How does a binder grip a surface where greasy side chains lie among charged ones? Burying hydrocarbon is favorable, but stripping water from a charge is costly unless a partner takes its place. That is the problem at this site on bacterial glycerol-3-phosphate cytidyltransferase, and our binder is a 116-residue nanobody. Nothing here is measured: structures and binding effects alike are computational predictions.

The target: MKKYRVGYTTGVFDMFHVGHLNILRKAKEQCDYLIVGVSTDELVREYKNKTPIIPFEERSEIVRSIDCVDKVIPQVNRDKYEAWKELKFDVMFVGDDWKGKPLFMKVEDDFRKVGVEVVYFPYTKDTSSTILREKLSVL

The starting nanobody: EVKLVESGGGLVQPGGSLRLSCAASGSISNYKIMGWYRQTPGKQRDLVADIFIGGYTDYGDSVKGRFTISRDNTKNTVYLQMNSLKPEDTAVYYCYGLTLDLRDYWGQGTQVTVSS

The predicted pose of the binder on its target:
């Protein structure tokens, strides 16, 4: 049995690359069952003001095909506590670029009250979807 | 021993409706996830619908808007209401359960045939 029973992580996973795969593998090393929330196109437009290059259905299908992913669900909003109420995960995995930010300090506090841990992973910038979009825009 | 028992399958005309039921038996009363998968010969089992203990529901793309999953927690029974049935919905439908200790259980399957 791993350190946590049920883990949850979210992301856009646009133009899926090894950085995404490594994050998912690191999360699965710590939990017996990994749920991944894939951001819908609508959600990404709302908070990033950009449409993902790959449509939601294709991004979800790719993530669902990854051997360490046990369940994929659509992420339709950014409310982490409401997600927990519906999914009842034991740990949430987050990129460490969020560590210390006011939004995630509130998330940590809310989850502490219900016994859910927040675990931060190193963020990989070299293969991010932002970098790939920049490369595509100059072709 | 956990046992999942399906009922409600059968033959129906296109445009018709069926309601599937799956009851859990044995000593395990709670599931993290319950749901339905379907399989046609030579293909993998595909998600039809499932429901999490907290109430989250998920649907396969081809059935969204036509099928509805529901759960009676006191009876550990999951229901699949299938409306506007199409020939493409013809398959063996399997009840699925993931228990709180993260063990998978499958029913024996029930045949649904949509044909004129």
């Amino acid at each position: 049995m791993k350190k946590y029973r049920v883990g949850y992580t979210t992301g856009v996973f646009d133009m899926f690359h090894v950085g995404h795969l490594n994050i998912l593998r690191k999360a699965k090393e710590q939990c017996d069952y990994l749920i991944v929330g894939v951001s819908t196109d609508e959600l990404v437009r709302e908070y990033k003001n950009k449409t993902p290059i790959i449509p939601f259905e294709e991004r979800s299908e790719i993530v669902r095909s990854i051997d360490c992913v046990d369940k994929v669900i659509p992420q339709v909003n950014r409310d982490k506590y409401e997600a927990w109420k519906e999914l009842k995960f034991d740990v949430m995995f987050v990129g460490d670029d969020w560590k210390g930010k006011p939004l995630f300090m509130k998330v940590e506090d809310d989850f502490r009250k219900v016994g859910v841990e927040v675990v931060y992973f190193p963020y990989t910038k070299d293969t991010s979807s932002t970098i790939l979009r920049e490369k595509l825009s100059v072709l | 021993e956990v046992k999942l028992v399906e009922s409600g399958g059968g033959l129906v005309q296109p445009g018709g409706s069926l309601r599937l039921s799956c009851a859990a038996s044995g000593s395990i009363s709670n599931y993290k996830i319950m749901g339905w998968y379907r399989q046609t010969p030579g293909k993998q089992r595909d998600l039809v619908a499932d429901i999490f203990i907290g109430g989250y529901t998920d649907y396969g793309d081809s059935v969204k808007g036509r099928f509805t999953i529901s759960r009676d927690n006191t009876k550990n029974t999951v229901y699949l209401q299938m409306n506007s049935l199409k020939p493409e919905d013809t398959a063996v439908y399997y009840c699925y359960g993931l228990t709180l200790d993260l063990r998978d259980y499958w029913g024996q399957g029930t045949q649904v045939t949509v044909s004129s």

Numbering runs sequentially along each chain and follows no antibody scheme. At the outset, the binder's CDR1 loop meets target Tyr33 and Lys88, CDR2 covers Lys71, Ile73 and Glu86 through Lys88, and CDR3 reaches Arg5 and Tyr33. Every mutation is in the binder, and each mutant is compared with its parent, the best design so far.

Q: Should we worry that tyrosine in place of Lys32, with asparagine in place of Asp58, might wreck binding?

A: No, predicted binding improves greatly, and this mutant becomes the parent. In CDR1, lysine offers a hydrogen bond to the backbone of target Lys88. Tyrosine bonds to the backbone of Leu87 instead and settles against target Val6, Tyr33, Ile35 and Leu87. In CDR2, Asn58 gives up a salt bridge to target Lys71 and only grazes the surface, while binder Leu100 gains a backbone hydrogen bond to target Arg5. Covering hydrophobic surface with a ring plausibly drives the gain, although the two mutations are not tested apart.

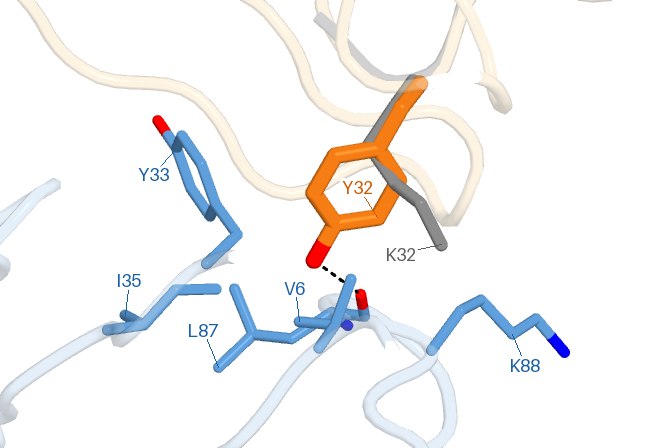
Tyrosine in place of Lys32, with the old side chain gray, the new one orange, and target Val6, Tyr33, Ile35, Leu87 and Lys88 blue. These views use one predicted model apiece and draw its polar contacts as dashes; some don't hold up in repeat predictions, and the text doesn't count them.

Q: If we built the mutant with lysine in place of Leu100, would it beat the parent?

A: Probably not; they are predicted to be about even, so the parent stays. This CDR3 residue bonds to target Arg5 through its backbone, which lysine also does.

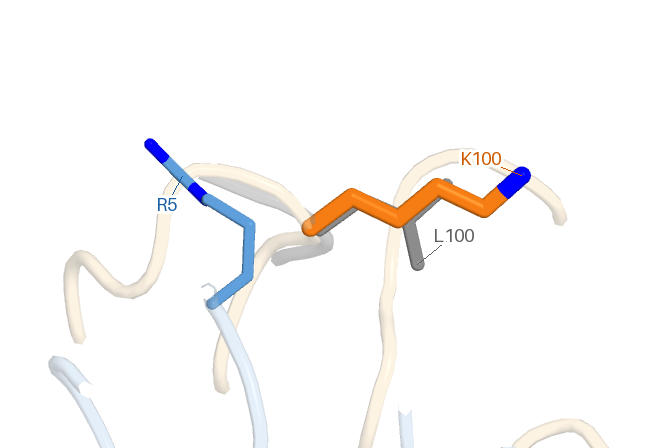
Lysine in place of Leu100, beside target Arg5.

Q: Would threonine in place of Leu100, with tyrosine in place of Leu102, be expected to raise or lower binding?

A: Lower it, most likely, and by a lot. Thr100 loses the backbone bond and merely brushes target Arg5. Further along CDR3, Leu102 rests on target Asp32 and Tyr33, whereas tyrosine lies against Arg5, Val6 and Tyr33. The loop may sit less well, but either mutation could be responsible.

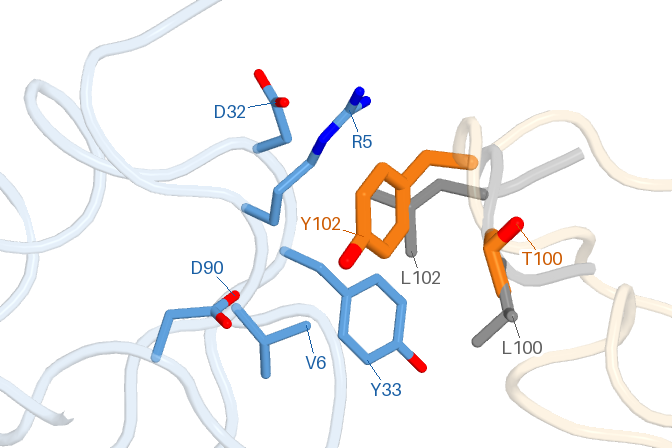
Tyrosine in place of Leu102 and threonine in place of Leu100, near target Arg5, Val6, Asp32 and Tyr33.

Q: What affinity change do we expect from methionine in place of Tyr32 and asparagine in place of Leu102?

A: A large predicted decrease. The mutant cannot be placed reliably on the target, so we must reason from what it removes: the ring on the hydrophobic patch and a nonpolar contact with target Tyr33. Flexible methionine and polar asparagine may be poor substitutes.

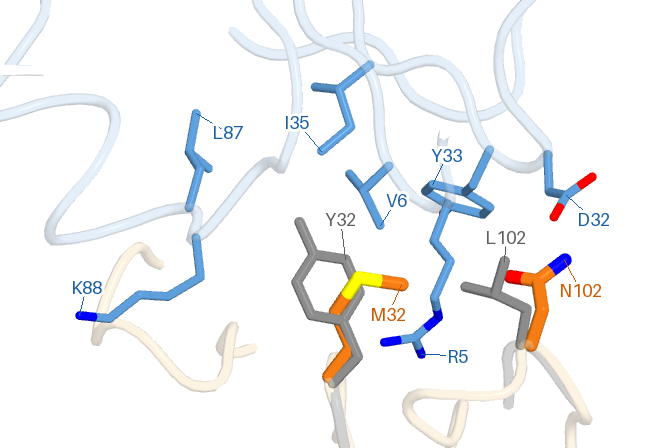
Methionine in place of Tyr32 and asparagine in place of Leu102, laid onto the parent's pose near target Asp32, Tyr33, Ile35 and Leu87.

Q: Is binding enhanced by serine in place of Asp50?

A: No, it is predicted to be sharply diminished. Asp50 in CDR2 forms the parent's remaining salt bridge to target Lys71, and with serine no dependable binding arrangement emerges. This mutation stands alone, so the loss belongs to position 50, probably because a short, neutral side chain cannot balance the lysine's charge.

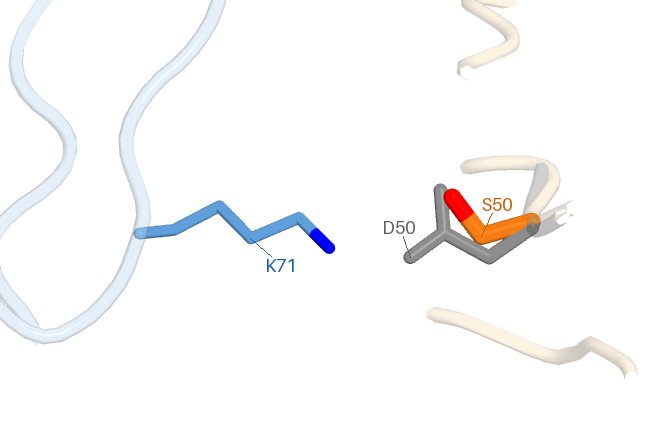
Serine in place of Asp50, laid onto the parent's pose beside target Lys71.

Q: Need we fear for binding with glycine in place of Tyr32 and phenylalanine in place of Leu102?

A: Yes, binding is predicted to worsen greatly, and how the mutant docks is uncertain. Glycine has no side chain to cover target Val6, Ile35 and Leu87, and it may loosen CDR1. We cannot separate that from the effect of a bulkier residue at 102.

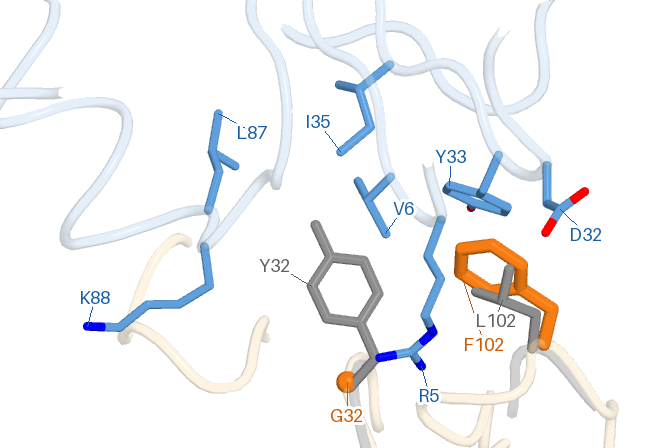
Glycine in place of Tyr32 and phenylalanine in place of Leu102, laid onto the parent's pose near target Val6, Tyr33, Ile35 and Leu87.

Q: Suppose we made lysine in place of Thr57 and serine in place of Thr99; would that outdo the parent?

A: Most likely, yes. Predicted binding improves, and both mutations carry forward. Neither position 57 in CDR2 nor 99 in CDR3 keeps a lasting contact with the target, before or after, so the contacts do not explain the gain.

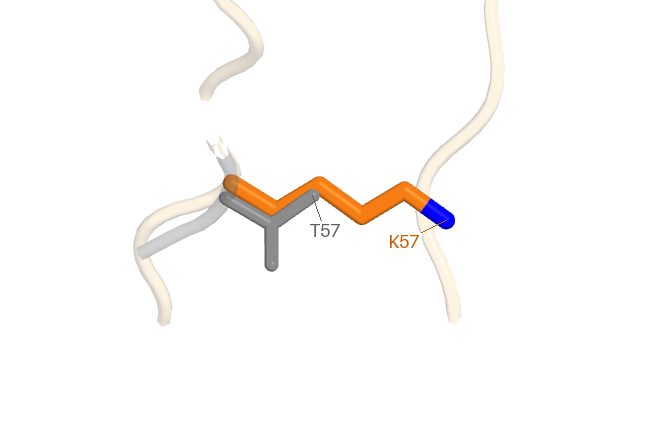
Lysine in place of Thr57, with no target residue near enough to draw.

Q: Relative to the parent, should tryptophan in place of Leu98 raise or lower binding?

A: Lower it substantially, by prediction. Leu98 in CDR3 leans on target Tyr33. Tryptophan adds a hydrogen bond to that residue and reaches target Ile35, Lys71 and Leu87, but the nanobody now sits differently. Binder Tyr32 and Phe52 already use that surface in the parent, so the large ring may gain its contacts at the expense of the overall fit.

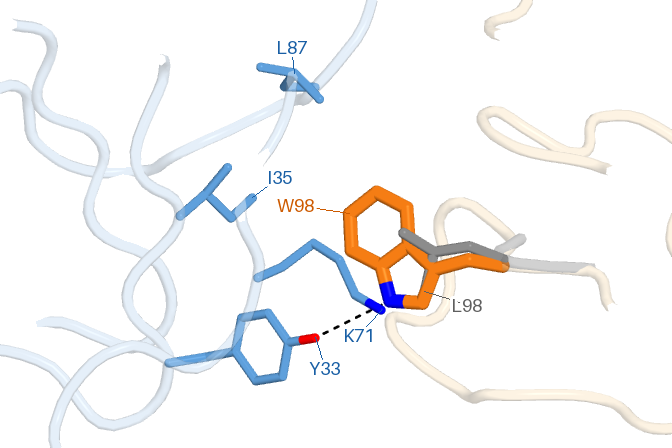
Tryptophan in place of Leu98, with the parent laid onto the new pose near target Tyr33, Ile35, Lys71 and Leu87.

Q: What is the expected affinity change for lysine in place of Leu100, now that the parent carries Lys57 and Ser99?

A: None to speak of, and we keep leucine. This time lysine loses the backbone bond and only skims target Arg5, which suggests that the bond is not essential.

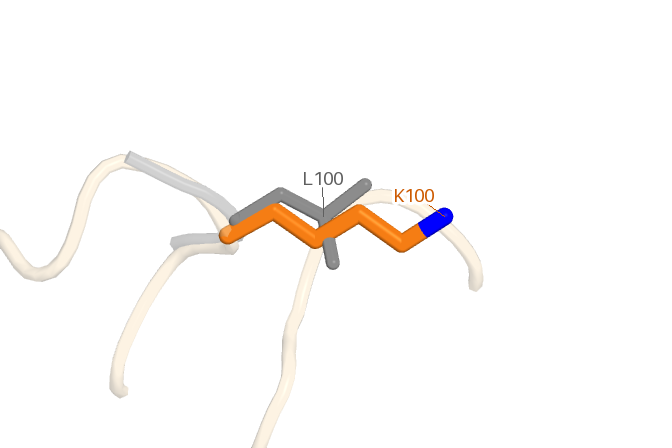
Lysine in place of Leu100, with no target residue within drawing range.

Q: Do methionine in place of Phe52 and histidine in place of Gly54 strengthen binding?

A: No, computed binding is much weaker, with no trustworthy placement. In the parent's CDR2, Phe52 presses on target Ile35, Lys71 and Leu87, while Gly54 lies just within reach of Lys85, Glu86 and Lys88. Losing the flat ring could hurt, as could crowding a side chain into glycine's place.

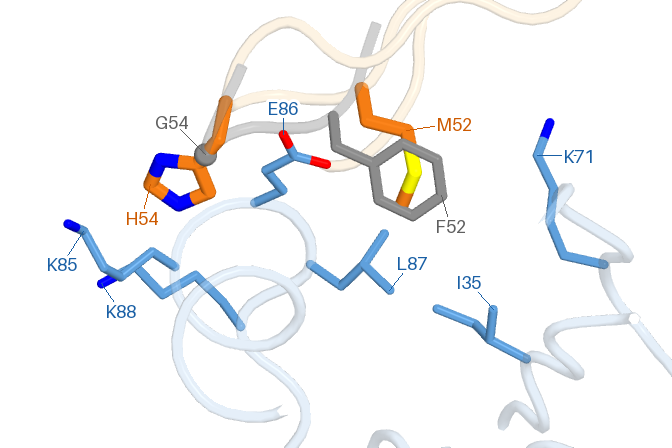
Methionine in place of Phe52 and histidine in place of Gly54, near target Ile35, Lys71 and Lys85 through Lys88.

Q: Is there cause to worry about phenylalanine in place of Tyr56?

A: No, it is predicted to enhance binding, and this mutant becomes the parent. The CDR2 ring keeps its contacts with target Ile73, Glu86 and Leu87 and adds Pro74, while binder Phe52 now reaches Ile73 too. Only a hydroxyl is removed, which may let both rings nestle closer to these nonpolar residues.

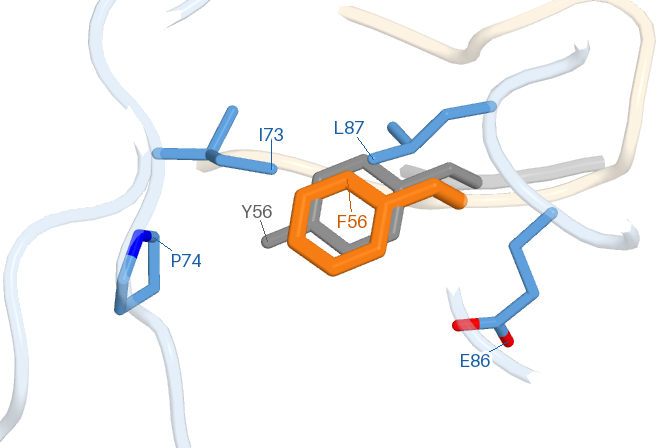
Phenylalanine in place of Tyr56, among target Ile73, Pro74, Glu86 and Leu87.

Q: Would a mutant with tyrosine in place of Gly55 and valine in place of Leu100 beat the parent?

A: Probably not; it is predicted to fall far short, and its position on the target is unresolved. In the parent, Gly55 in CDR2 grazes target Glu86 and Leu100 makes its backbone bond to Arg5. Tyrosine might strain the glycine turn, or branched valine might distort CDR3.

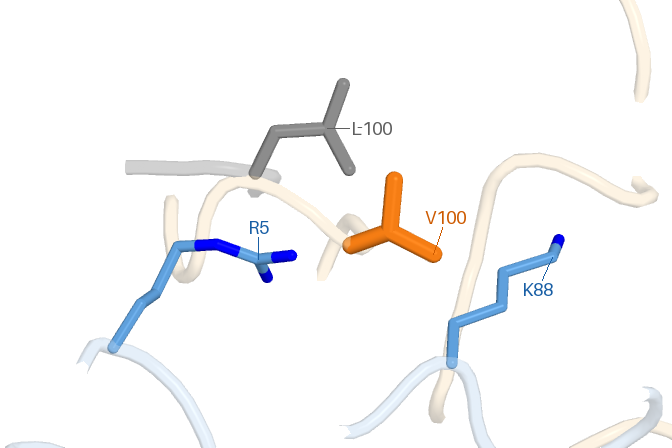
Valine in place of Leu100, with target Arg5 and Lys88.

Q: Which way should binding move with tyrosine in place of Asp50 and leucine in place of Phe52?

A: Steeply down, the prediction says, and no convincing complex forms. The mutant removes both the salt bridge to target Lys71 and the ring against Ile35, Lys71, Ile73 and Leu87. Given the result with serine at 50, losing the charge might be enough.

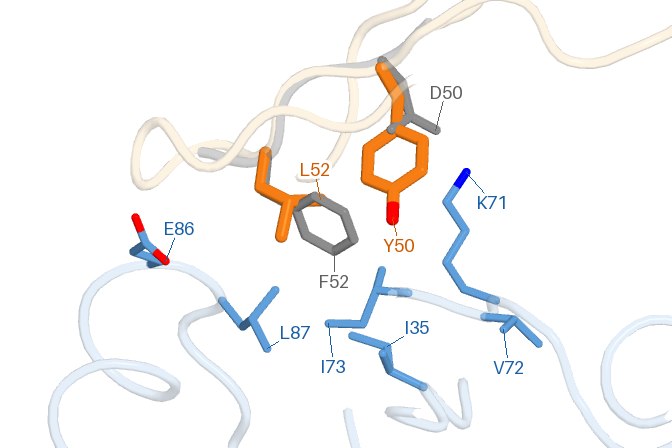
Tyrosine in place of Asp50 and leucine in place of Phe52, laid onto the parent's pose near target Ile35, Lys71, Ile73 and Leu87.

Q: What happens to expected affinity with arginine in place of Tyr32 and phenylalanine in place of Leu102?

A: It is predicted to drop a long way. Of tyrosine's contacts, arginine keeps only target Val6, and it brings a positive charge close to target Arg5. Binder Ile33 also loses its hold on target Tyr33. Phe102 retains leucine's partners and adds Val6, so suspicion falls on position 32, though without proof.

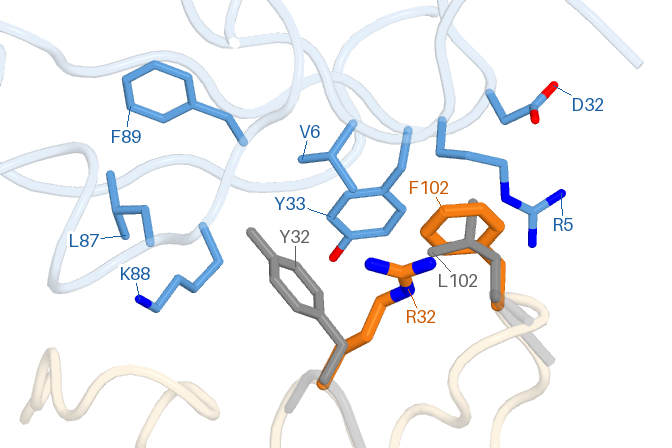
Arginine in place of Tyr32 and phenylalanine in place of Leu102, near target Arg5, Val6, Asp32, Tyr33 and Leu87.

Q: Is binding enhanced by serine in place of Asn58 and histidine in place of Leu100?

A: No, predicted binding is essentially unaltered, and the parent stays. Ser58, like asparagine, touches the target only lightly. His100 keeps the backbone bond to target Arg5 and adds packing and another hydrogen bond there, but binder Phe52 loses target Ile73. These changes may cancel, or may simply matter little.

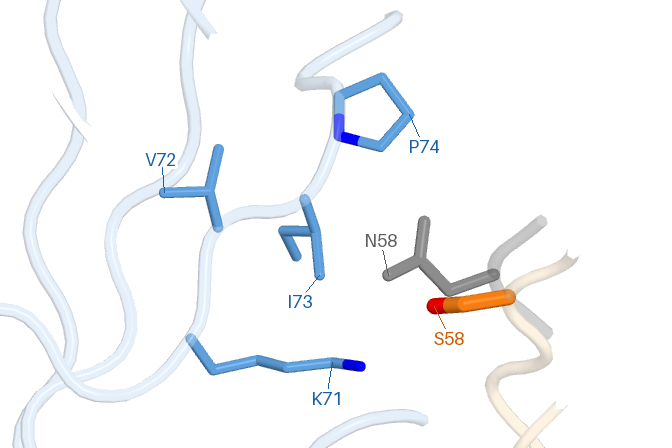
Serine in place of Asn58, near target Lys71, Val72, Ile73 and Pro74.

The best design overall carries Tyr32, Phe56, Lys57, Asn58 and Ser99. It is predicted to bind far better than the starting nanobody, and its interface is modelled with confidence.

Its sequence: EVKLVESGGGLVQPGGSLRLSCAASGSISNYYIMGWYRQTPGKQRDLVADIFIGGFKNYGDSVKGRFTISRDNTKNTVYLQMNSLKPEDTAVYYCYGLSLDLRDYWGQGTQVTVSS

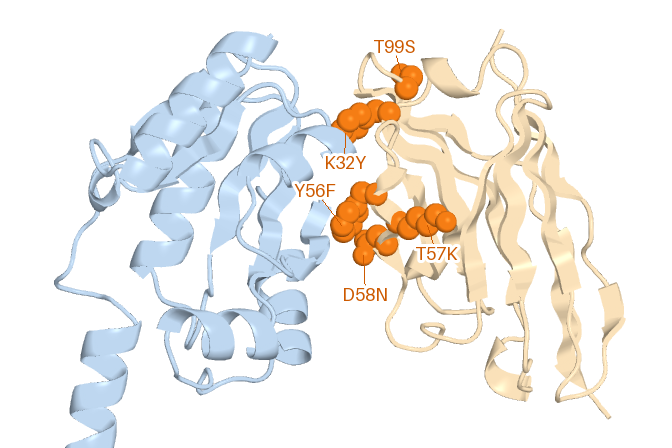
The whole final complex, with the target pale blue, the binder pale orange, and side chains that differ from the start as orange spheres.

So what does this target want? The predictions favor aromatic rings on its hydrophobic surface: binder Tyr32 over target Val6, Tyr33, Ile35 and Leu87, with a hydrogen bond to the Leu87 backbone, and binder Phe52 and Phe56 around target Ile73 and Leu87. They also favor aspartate at binder position 50 to pair with target Lys71, and leucines at 98 and 102 against target Tyr33. The evidence is cleanest for positions 50, 56 and 98, each changed alone. Positions 58 and 100 accept some variety, and Lys57 with Ser99 helps for reasons the contacts leave open.

The predictions disfavor removing the charge at 50 or putting tryptophan at 98. Less certainly, since these mutations come in pairs, they argue against giving up the rings at 32 and 52, placing a positive charge at 32 beside target Arg5, or filling the glycine positions 54 and 55 with bulky side chains.